The target is an acetyltransferase (GNAT) family protein.

Target sequence: MGTSLAEIDVRHTAADSPEAAELLREYVTELVRRLQGSEPSSAEVDAAQAEQPNDDLTPPDGAFLLAYTAGRAAGCAGVRRLDTHTWELKRMFVRPSSRGLGVGRRLLEVAEEHARESGAETMVLDTRSDLIEARTLYAAHGYVEVSDYNGSVYADHWFAKLLT

Starting minibinder: MIKRLKIEGIEVEIDADGKVKRIISEYPIDINNPRARRMAEMIVKKYQAAEEGDEAAAAMAKLLAKRLGKYLEKLEREAREREERERR

Computed backbone of the complex, before any changes:
């Protein structure tokens, strides 16, 4: 009996495509849910989503990625250039039903390769304390905690990795 | 002139220029903490927009105030843990 690993297909896509928009709204909903400990209203999600613009996740100085398993969208990530040598990972999200399958790892790998191919020497990111799954992923993949580089009031931790 | 804004259990004192002078909460805080100050400044900005009728800003001010509260709680916990390690 053979064991077959699920294929994870990561594609570049527009952040405003229907599939991307759906995942990004799920991401924001999860952020608000974890903050308040209860299901957010549509108005609360709308307000938080307005603080999360995605227009800089577009070529050539950005990108947006969707991951698929079994033909279904499973997660997303975005990257953007901060300066000549530094890119930033944003919007890392894996649907709860798709966790534990390596989706986050594949998204991170593709994001890093895209940044590297675009000239990045460093990848940075920020994240929240209550996003334990993402923090575990970053630590396992060579990210180290650094000082607050962007002043974000929405973040609790800042990380960096040399891509070279 | 000092104004006080109270939202979600956090009280922020601001001067006539809108600059944050003090953050009052359930937990003791260092007013010079730069992150707490940045969070409070954003809360004030959203609160002011809400007074002008921006309903999304009203919702966001509440969410940011909840974040500030959690951050202050974290700072208190970390200070307590440091004191316990130093007593060993």
């Amino acid at each position: 009996m053979g064991t077959s690993l699920a294929e994870i297909d990561v594609r570049h896509t527009a952040a405003d495509s229907p599939e991307a928009a759906e995942l990004l709204r799920e991401y924001v909903t999860e952020l608000v849910r974890r903050l308040q400990g209860s299901e957010p209203s549509s108005a609360e999600v709308d307000a938080a989503q307005a603080e999360q613009p995605n227009d800089d996740l577009t070529p050539p100085d950005g990108a947006f990625l969707l991951a698929y398993t079994a033909g279904r969208a499973a997660g997303c990530a975005g990257v953007r250039r901060l300066d000549t040598h530094t890119w930033e990972l944003k919007r890392m999200f894996v649907r709860p039903s798709s966790r534990g399958l390596g989706v986050g790892r594949r998204l991170l790998e593709v994001a890093e390769e895209h940044a590297r191919e675009s000239g990045a020497e460093t990848m940075v990111l920020d994240t929240r304390s209550d996003l334990i799954e993402a923090r575990t992923l970053y630590a396992a993949h060579g990210y180290v905690e650094v000082s607050d580089y962007n002043g974000s009031v929405y973040a609790d931790h800042w990380f960096a990795k040399l891509l070279t | 002139m000092i104004k006080r804004l109270k939202i979600e259990g956090i009280e922020v004192e601001i001067d006539a220029d809108g600059k944050v002078k003090r953050i009052i909460s359930e937990y003791p805080i260092d007013i010079n903490n730069p992150r707490a100050r940045r969070m409070a400044e954003m809360i004030v900005k959203k609160y002011q927009a809400a007074e002008e009728g921006d309903e999304a800003a009203a919702a966001m001010a509440k969410l940011l105030a909840k974040r500030l509260g959690k951050y202050l709680e974290k700072l208190e916990r970390e200070a307590r843990e440091r004191e316990e390690r130093e007593r060993r």

All structures and binding outcomes here are computed, and none has been measured.

For R35K with K70R, predicted binding to the target is steady. The binder's Arg35 forms a salt bridge with target Asp148, hydrogen bonds to the backbone of Ser152 and Ala155, and rests against Trp158. Lysine keeps the Ala155 bond, touches Val153 and pairs with Asp156 instead. At binder position 70, arginine keeps the contact with target Leu35 and adds backbone hydrogen bonds and a salt bridge to Asp130, but it also approaches the like-charged Arg128. Gains and losses may cancel. The starting design remains the reference, meaning the best design so far, from which the next mutant is made.

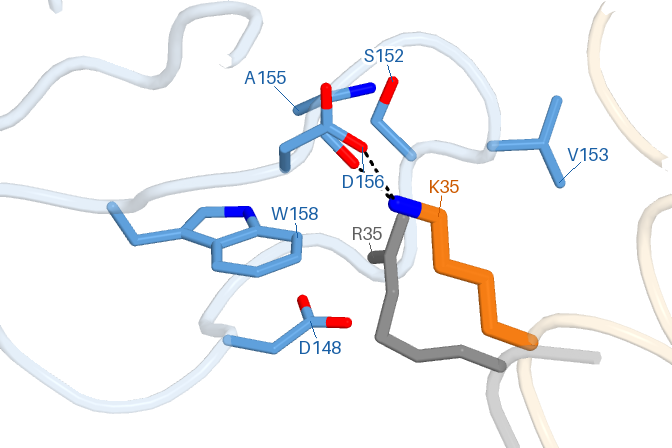
R35K near target Asp148, Ala155 and Asp156, with the old side chain in gray, the new one in orange and target residues in blue. Dashes in these pictures mark polar contacts in a single prediction; a bond that most other predictions lack is treated as absent in the text.

What R35Q with K46R produces is weaker predicted binding. In the reference, the binder's Arg35 and Lys46 pair with target Asp148 and Glu51, respectively. The mutant cannot be placed reliably on the target, so its contacts are unknown. Losing the positive charge at position 35 is a reasonable suspect, but the two changes cannot be separated, and both are dropped.

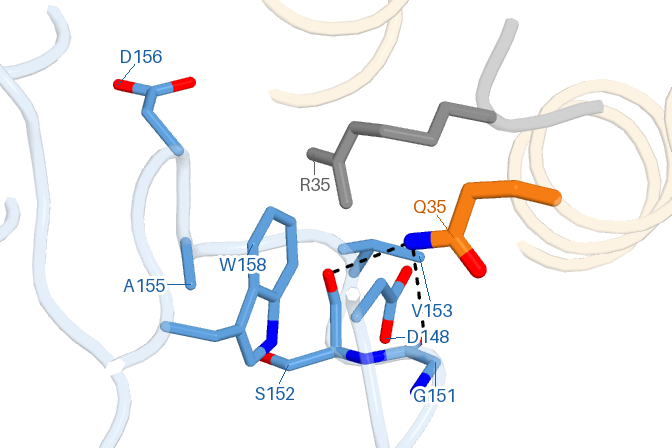
R35Q with target Asp148, Ser152, Ala155, Asp156 and Trp158.

Benchmarked against the reference, the mutant with A56S and A59S ranks about equally for predicted binding. Both positions lie on the binder's second helix, where Ala56 sits against target Ala47 and Ala59 only grazes it. The serines do the same, and their hydroxyls find no hydrogen bond partner on the target. The alanines stay.

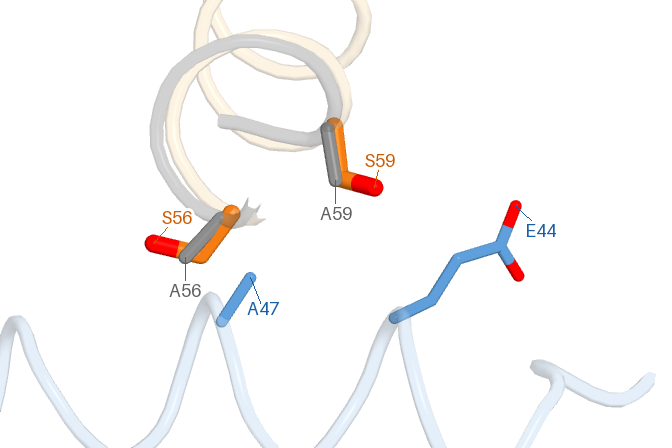
A56S and A59S beside target Glu44 and Ala47.

Predicted affinity for the mutant with L5I and A59V goes up sharply. Binder position 5, in the first strand, has no lasting contact with the target as either residue. At position 59, alanine hardly reaches target Ala47, whereas valine lies against both Ala47 and Glu44. Elsewhere, the binder's Lys66 gains a hydrogen bond to target Gln36, and its Arg67 loses one to the backbone of target Tyr154. Valine's extra methyl groups may fill a gap between the helices, though an indirect contribution from L5I cannot be excluded. This mutant becomes the reference.

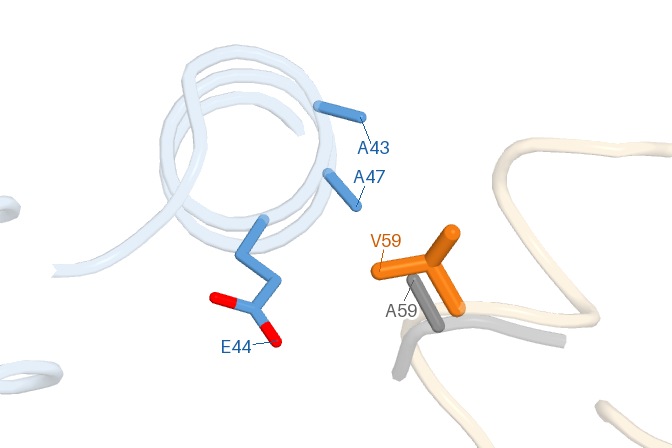
A59V with target Ala43, Glu44 and Ala47.

With M60R and L63W, computed binding strength seems far lower than for the reference. On the binder's second helix, Met60 lies among target Ala47, Ala48, Glu51 and Tyr154, and Leu63 meets target Leu35. No dependable bound arrangement emerges for the mutant. Putting a charge and a bulky ring into this largely nonpolar patch could spoil the fit, but either change might be responsible. Neither is kept.

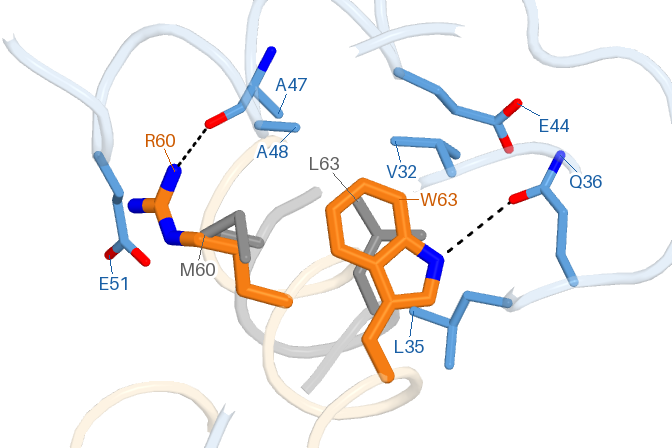
M60R and L63W with target Val32, Leu35, Ala47, Ala48 and Glu51.

After R35K alone, the modelled interface is plausibly as stable as before. In the current reference, the binder's Arg35 pairs with target Asp156 and bonds to the backbone of Ser152 and Ala155. Lysine gives up the Ser152 bond, keeps the others and touches Val153, while binder Met42 gains contact with target Val153 and Tyr154. Either positive side chain appears to suit this loop, and arginine stays.

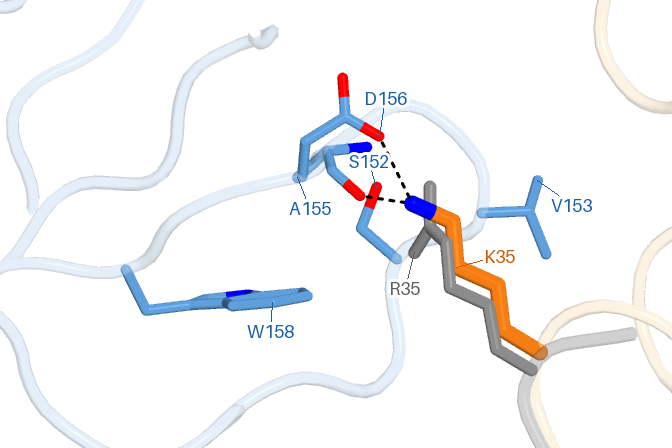
R35K with target Ser152, Val153, Ala155 and Asp156.

For Q48K with K66A, predicted binding is lower. Binder position 48, on the first helix, makes no consistent target contact before or after. At position 66, alanine still touches target Leu35 but loses lysine's hydrogen bond to Gln36. A new bond from binder Lys70 to the backbone of target Arg34 apparently does not compensate. The shorter side chain at 66 is the more visible explanation, although Q48K could act indirectly. The reference is unchanged.

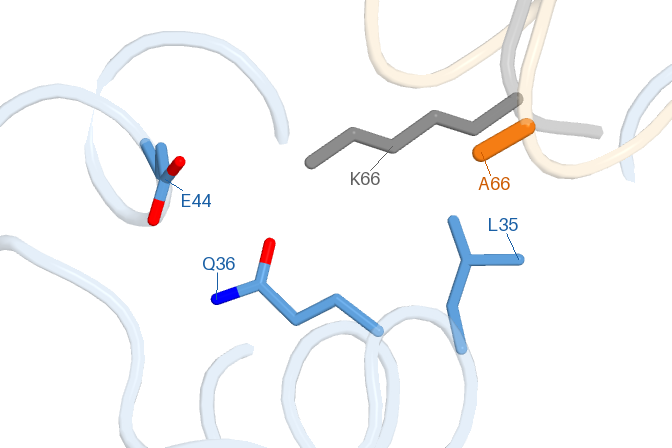
K66A with target Leu35, Gln36 and Glu44.

What K66I produces, where the target is concerned, is tighter predicted binding. Isoleucine also gives up the hydrogen bond to target Gln36, so that bond is evidently dispensable, and it nestles against both Leu35 and Gln36 instead. The binder's Met42 and Ala56 pick up contacts with target Val153 and Ala47, and its Lys62 forms a salt bridge with target Glu44. A branched nonpolar side chain probably covers this part of the target helix better than flexible lysine or tiny alanine. K66I joins the reference.

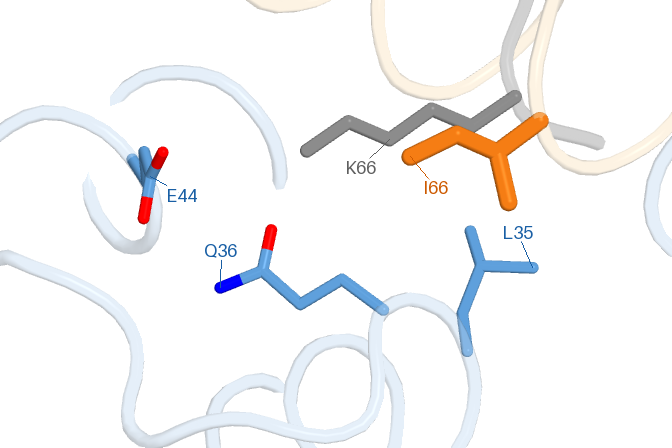
K66I with target Leu35, Gln36 and Glu44.

Set against the reference, the mutant with R38Q and M60V ranks lower for predicted binding. On the binder's first helix, glutamine keeps Arg38's hydrogen bond to the backbone of target Gly151 and touches Val153, but loses the salt bridge to Asp148. At binder position 60, valine still meets target Ala47 and Glu51 but lacks methionine's reach to Ala48 and Tyr154. The cost could come from the lost charge, the thinner packing or both, and the pair is discarded.

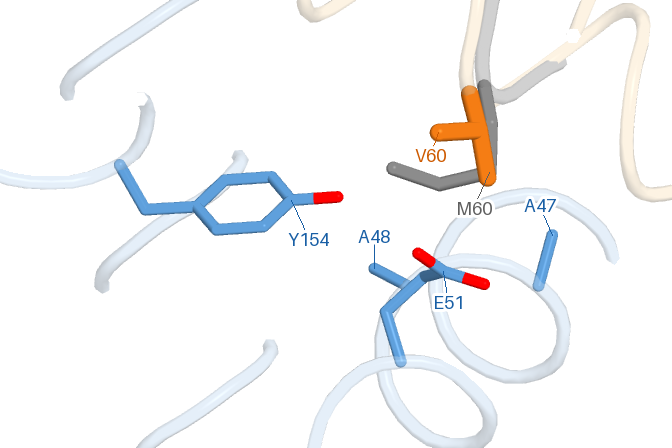
M60V with target Ala47, Ala48, Glu51 and Tyr154.

Predicted affinity for the mutant with K62R and K74R goes up. Both sit on the binder's second helix. Arg62 retains lysine's salt bridge to target Glu44 and adds a hydrogen bond to Gln36. Arg74 hydrogen bonds to target Ser129, where lysine had no steady partner. The charge is unchanged, so arginine's longer reach and extra hydrogen bond donors are the likely advantage, though the share of each position is unknown. Both changes are carried forward.

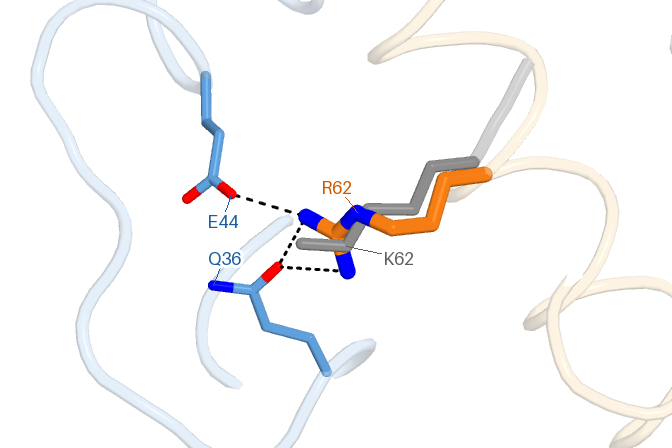
K62R with target Gln36 and Glu44.

Computed binding strength for V59K seems far below that of the reference. Valine fits against target Glu44 and Ala47, whereas lysine leaves Ala47, lies along Gln36 and Glu44, and forms a salt bridge with the latter. Binder Ala56 also loses target Ala47, and Met60 loses both Ala47 and Ala48, while new contacts appear with target Leu35, Gln36 and Tyr154. This suggests that the long side chain shifts the binder off the alanine patch, at a cost that a salt bridge cannot repay. Valine stays.

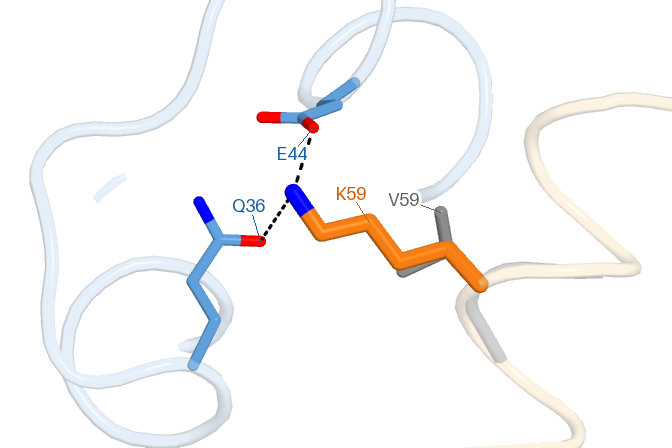
V59K with target Gln36 and Glu44, the old binder laid onto the new pose.

The modelled interface after L63F is plausibly as stable as before. The binder's Leu63 touches target Val32 and Leu35, and phenylalanine keeps both contacts while extending to Glu44. There seems to be room for the ring but little reward for it, so leucine is retained.

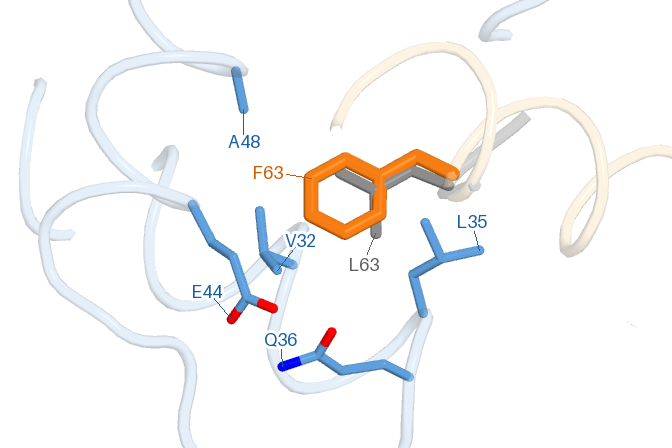
L63F with target Val32, Leu35 and Glu44.

For R67Y with K70Y, predicted binding to the target is lower. The binder's Arg67 lies against target Leu35 and Tyr154, bonds to the Val153 backbone and forms a salt bridge with Asp156, despite the nearby Arg128. Tyrosine touches all of these and hydrogen bonds to Asp156 and the Tyr154 backbone, but it cannot form the salt bridge. Binder Tyr70 keeps lysine's contact with target Leu35 and adds a bond to its backbone, while binder Arg35 loses its bond to target Ser152. The new contacts may be worth less than the lost charge pair. Neither change is kept.

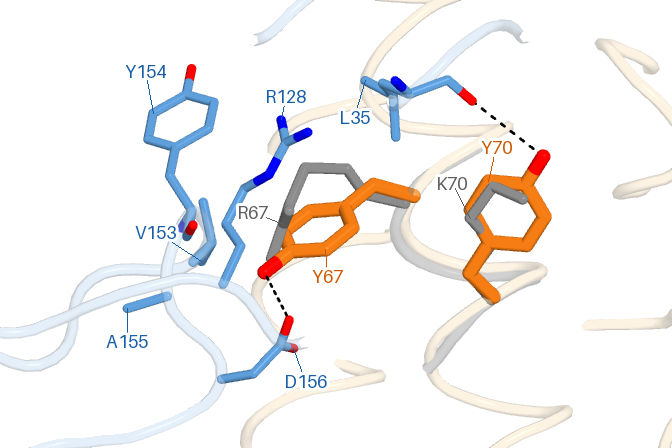
R67Y and K70Y with target Leu35, Arg128, Val153, Tyr154 and Asp156.

What R67F produces on its own is weaker predicted binding. Phenylalanine rests against target Leu35, Arg128 and Tyr154, but offers neither arginine's salt bridge to Asp156 nor its bond to the Val153 backbone. Binder Arg35 also moves a backbone bond from target Ser152 to Val153. This single change suggests that arginine's polar contacts at position 67 outweigh any repulsion from target Arg128, and arginine remains.

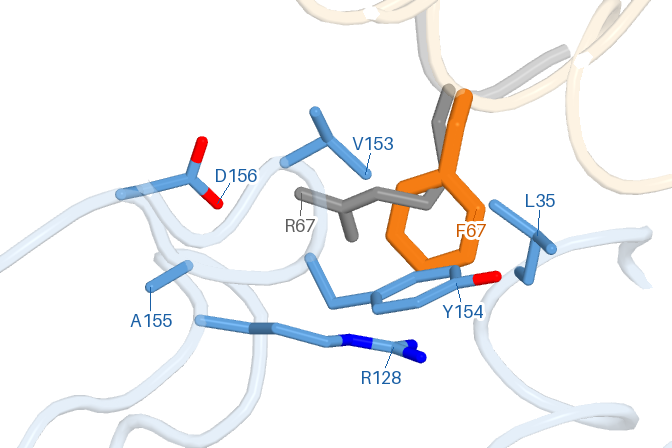
R67F with target Leu35, Arg128, Tyr154 and Asp156.

Benchmarked against the reference, K70L ranks about equally for predicted binding. The binder's Lys70 leans on target Leu35, which leucine only brushes. That contact probably contributes little, and the reference keeps lysine.

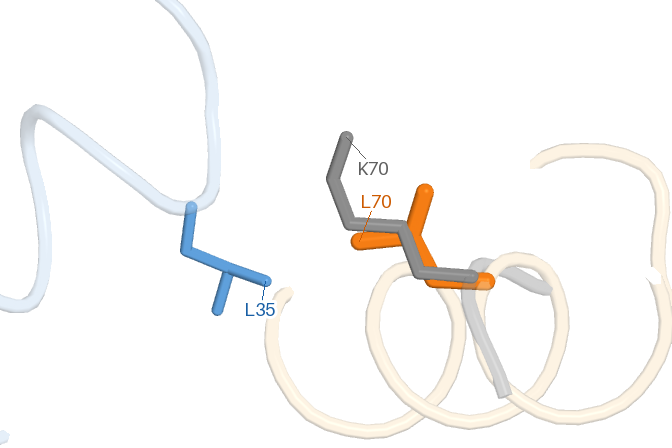
K70L beside target Leu35.

Predicted affinity for the mutant with R38N and A56F goes down steeply. In the reference, binder Arg38 engages target Asp148 and Gly151, and binder Ala56 sits against target Ala47. The mutant's placement is too uncertain to read contacts from. Asparagine is short and uncharged, and phenylalanine may be too large for a spot that accepts alanine or serine, but both explanations are inferences. The changes are dropped.

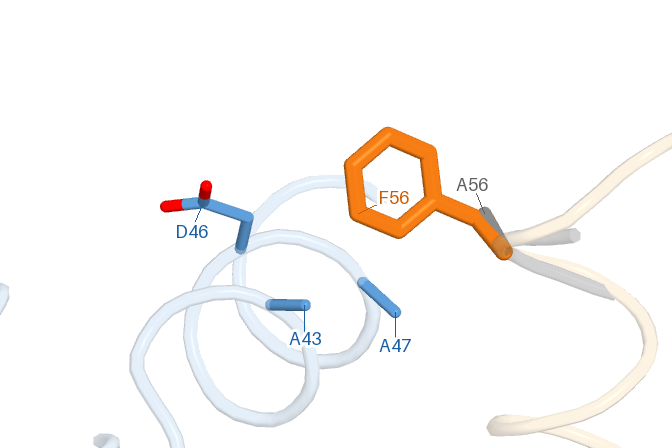
A56F with target Ala43, Asp46 and Ala47, the mutant laid onto the earlier design's pose.

Computed binding strength for R38K seems level with the reference. Lysine keeps the hydrogen bond to the backbone of target Gly151 and touches Val153, but loses the salt bridge to Asp148, which therefore looks nonessential. Glutamine made these same contacts in the mutant with R38Q and M60V, so that earlier decline may reflect M60V or the loss of positive charge near an acidic loop. Arginine stays.

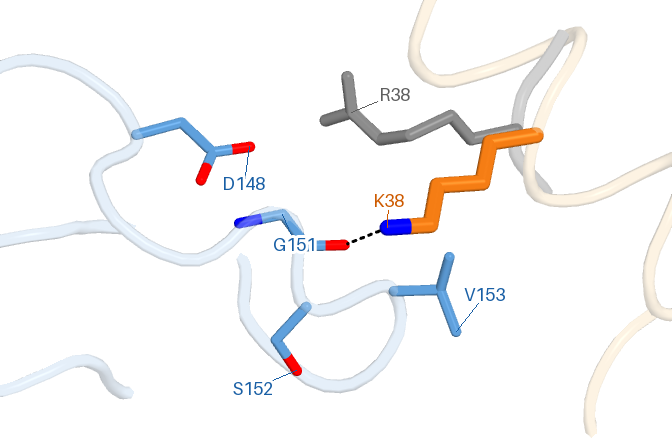
R38K with target Asp148, Gly151, Ser152 and Val153.

The best design overall carries L5I, A59V, K62R, K66I and K74R. Its predicted binding is far better than that of the starting design, and its interface is modelled with confidence.

Final sequence: MIKRIKIEGIEVEIDADGKVKRIISEYPIDINNPRARRMAEMIVKKYQAAEEGDEAAAVMARLLAIRLGKYLERLEREAREREERERR

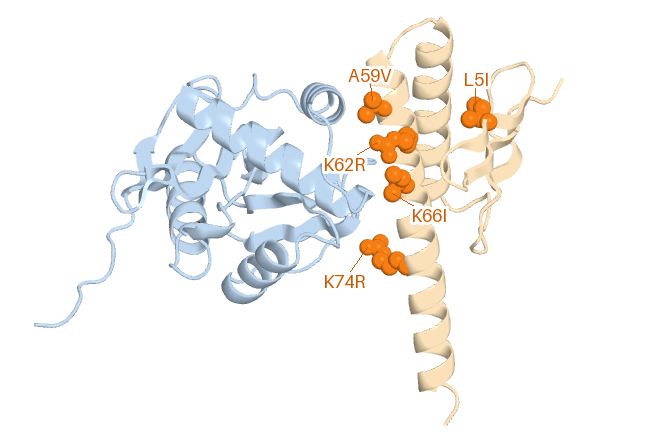
The final complex, with the target in pale blue, the binder in pale orange and side chains that differ from the start as orange spheres.

Against this target's helices, the predictions favor well-sized nonpolar side chains on the binder's second helix. That means a small residue at 56 and valine at 59 over target Ala47, methionine at 60 reaching target Ala48 and Tyr154, and leucine or phenylalanine at 63 with isoleucine at 66 around target Leu35. The binder's Met39, Met42 and Leu64 add packing on target Val153 and Tyr154, though they are untested.

Around that patch, the predictions favor positive side chains that also donate hydrogen bonds. Arginine or lysine serves at binder positions 35 and 38, facing the target stretch from Asp148 to Asp156, and Lys46 pairs with target Glu51. Arginine is preferred at 67, opposite target Asp156, and at 62 and 74 taken together, reaching target Glu44, Gln36 and Ser129. Binder position 70 appears tolerant.

The clearest things to avoid are lysine at 59 and an aromatic ring in place of Arg67. Neutral amides at 35 or 38, arginine or valine at 60, phenylalanine at 56, tryptophan at 63 and alanine at 66 are also suspect, although each appears only in a double mutant with weaker predicted binding.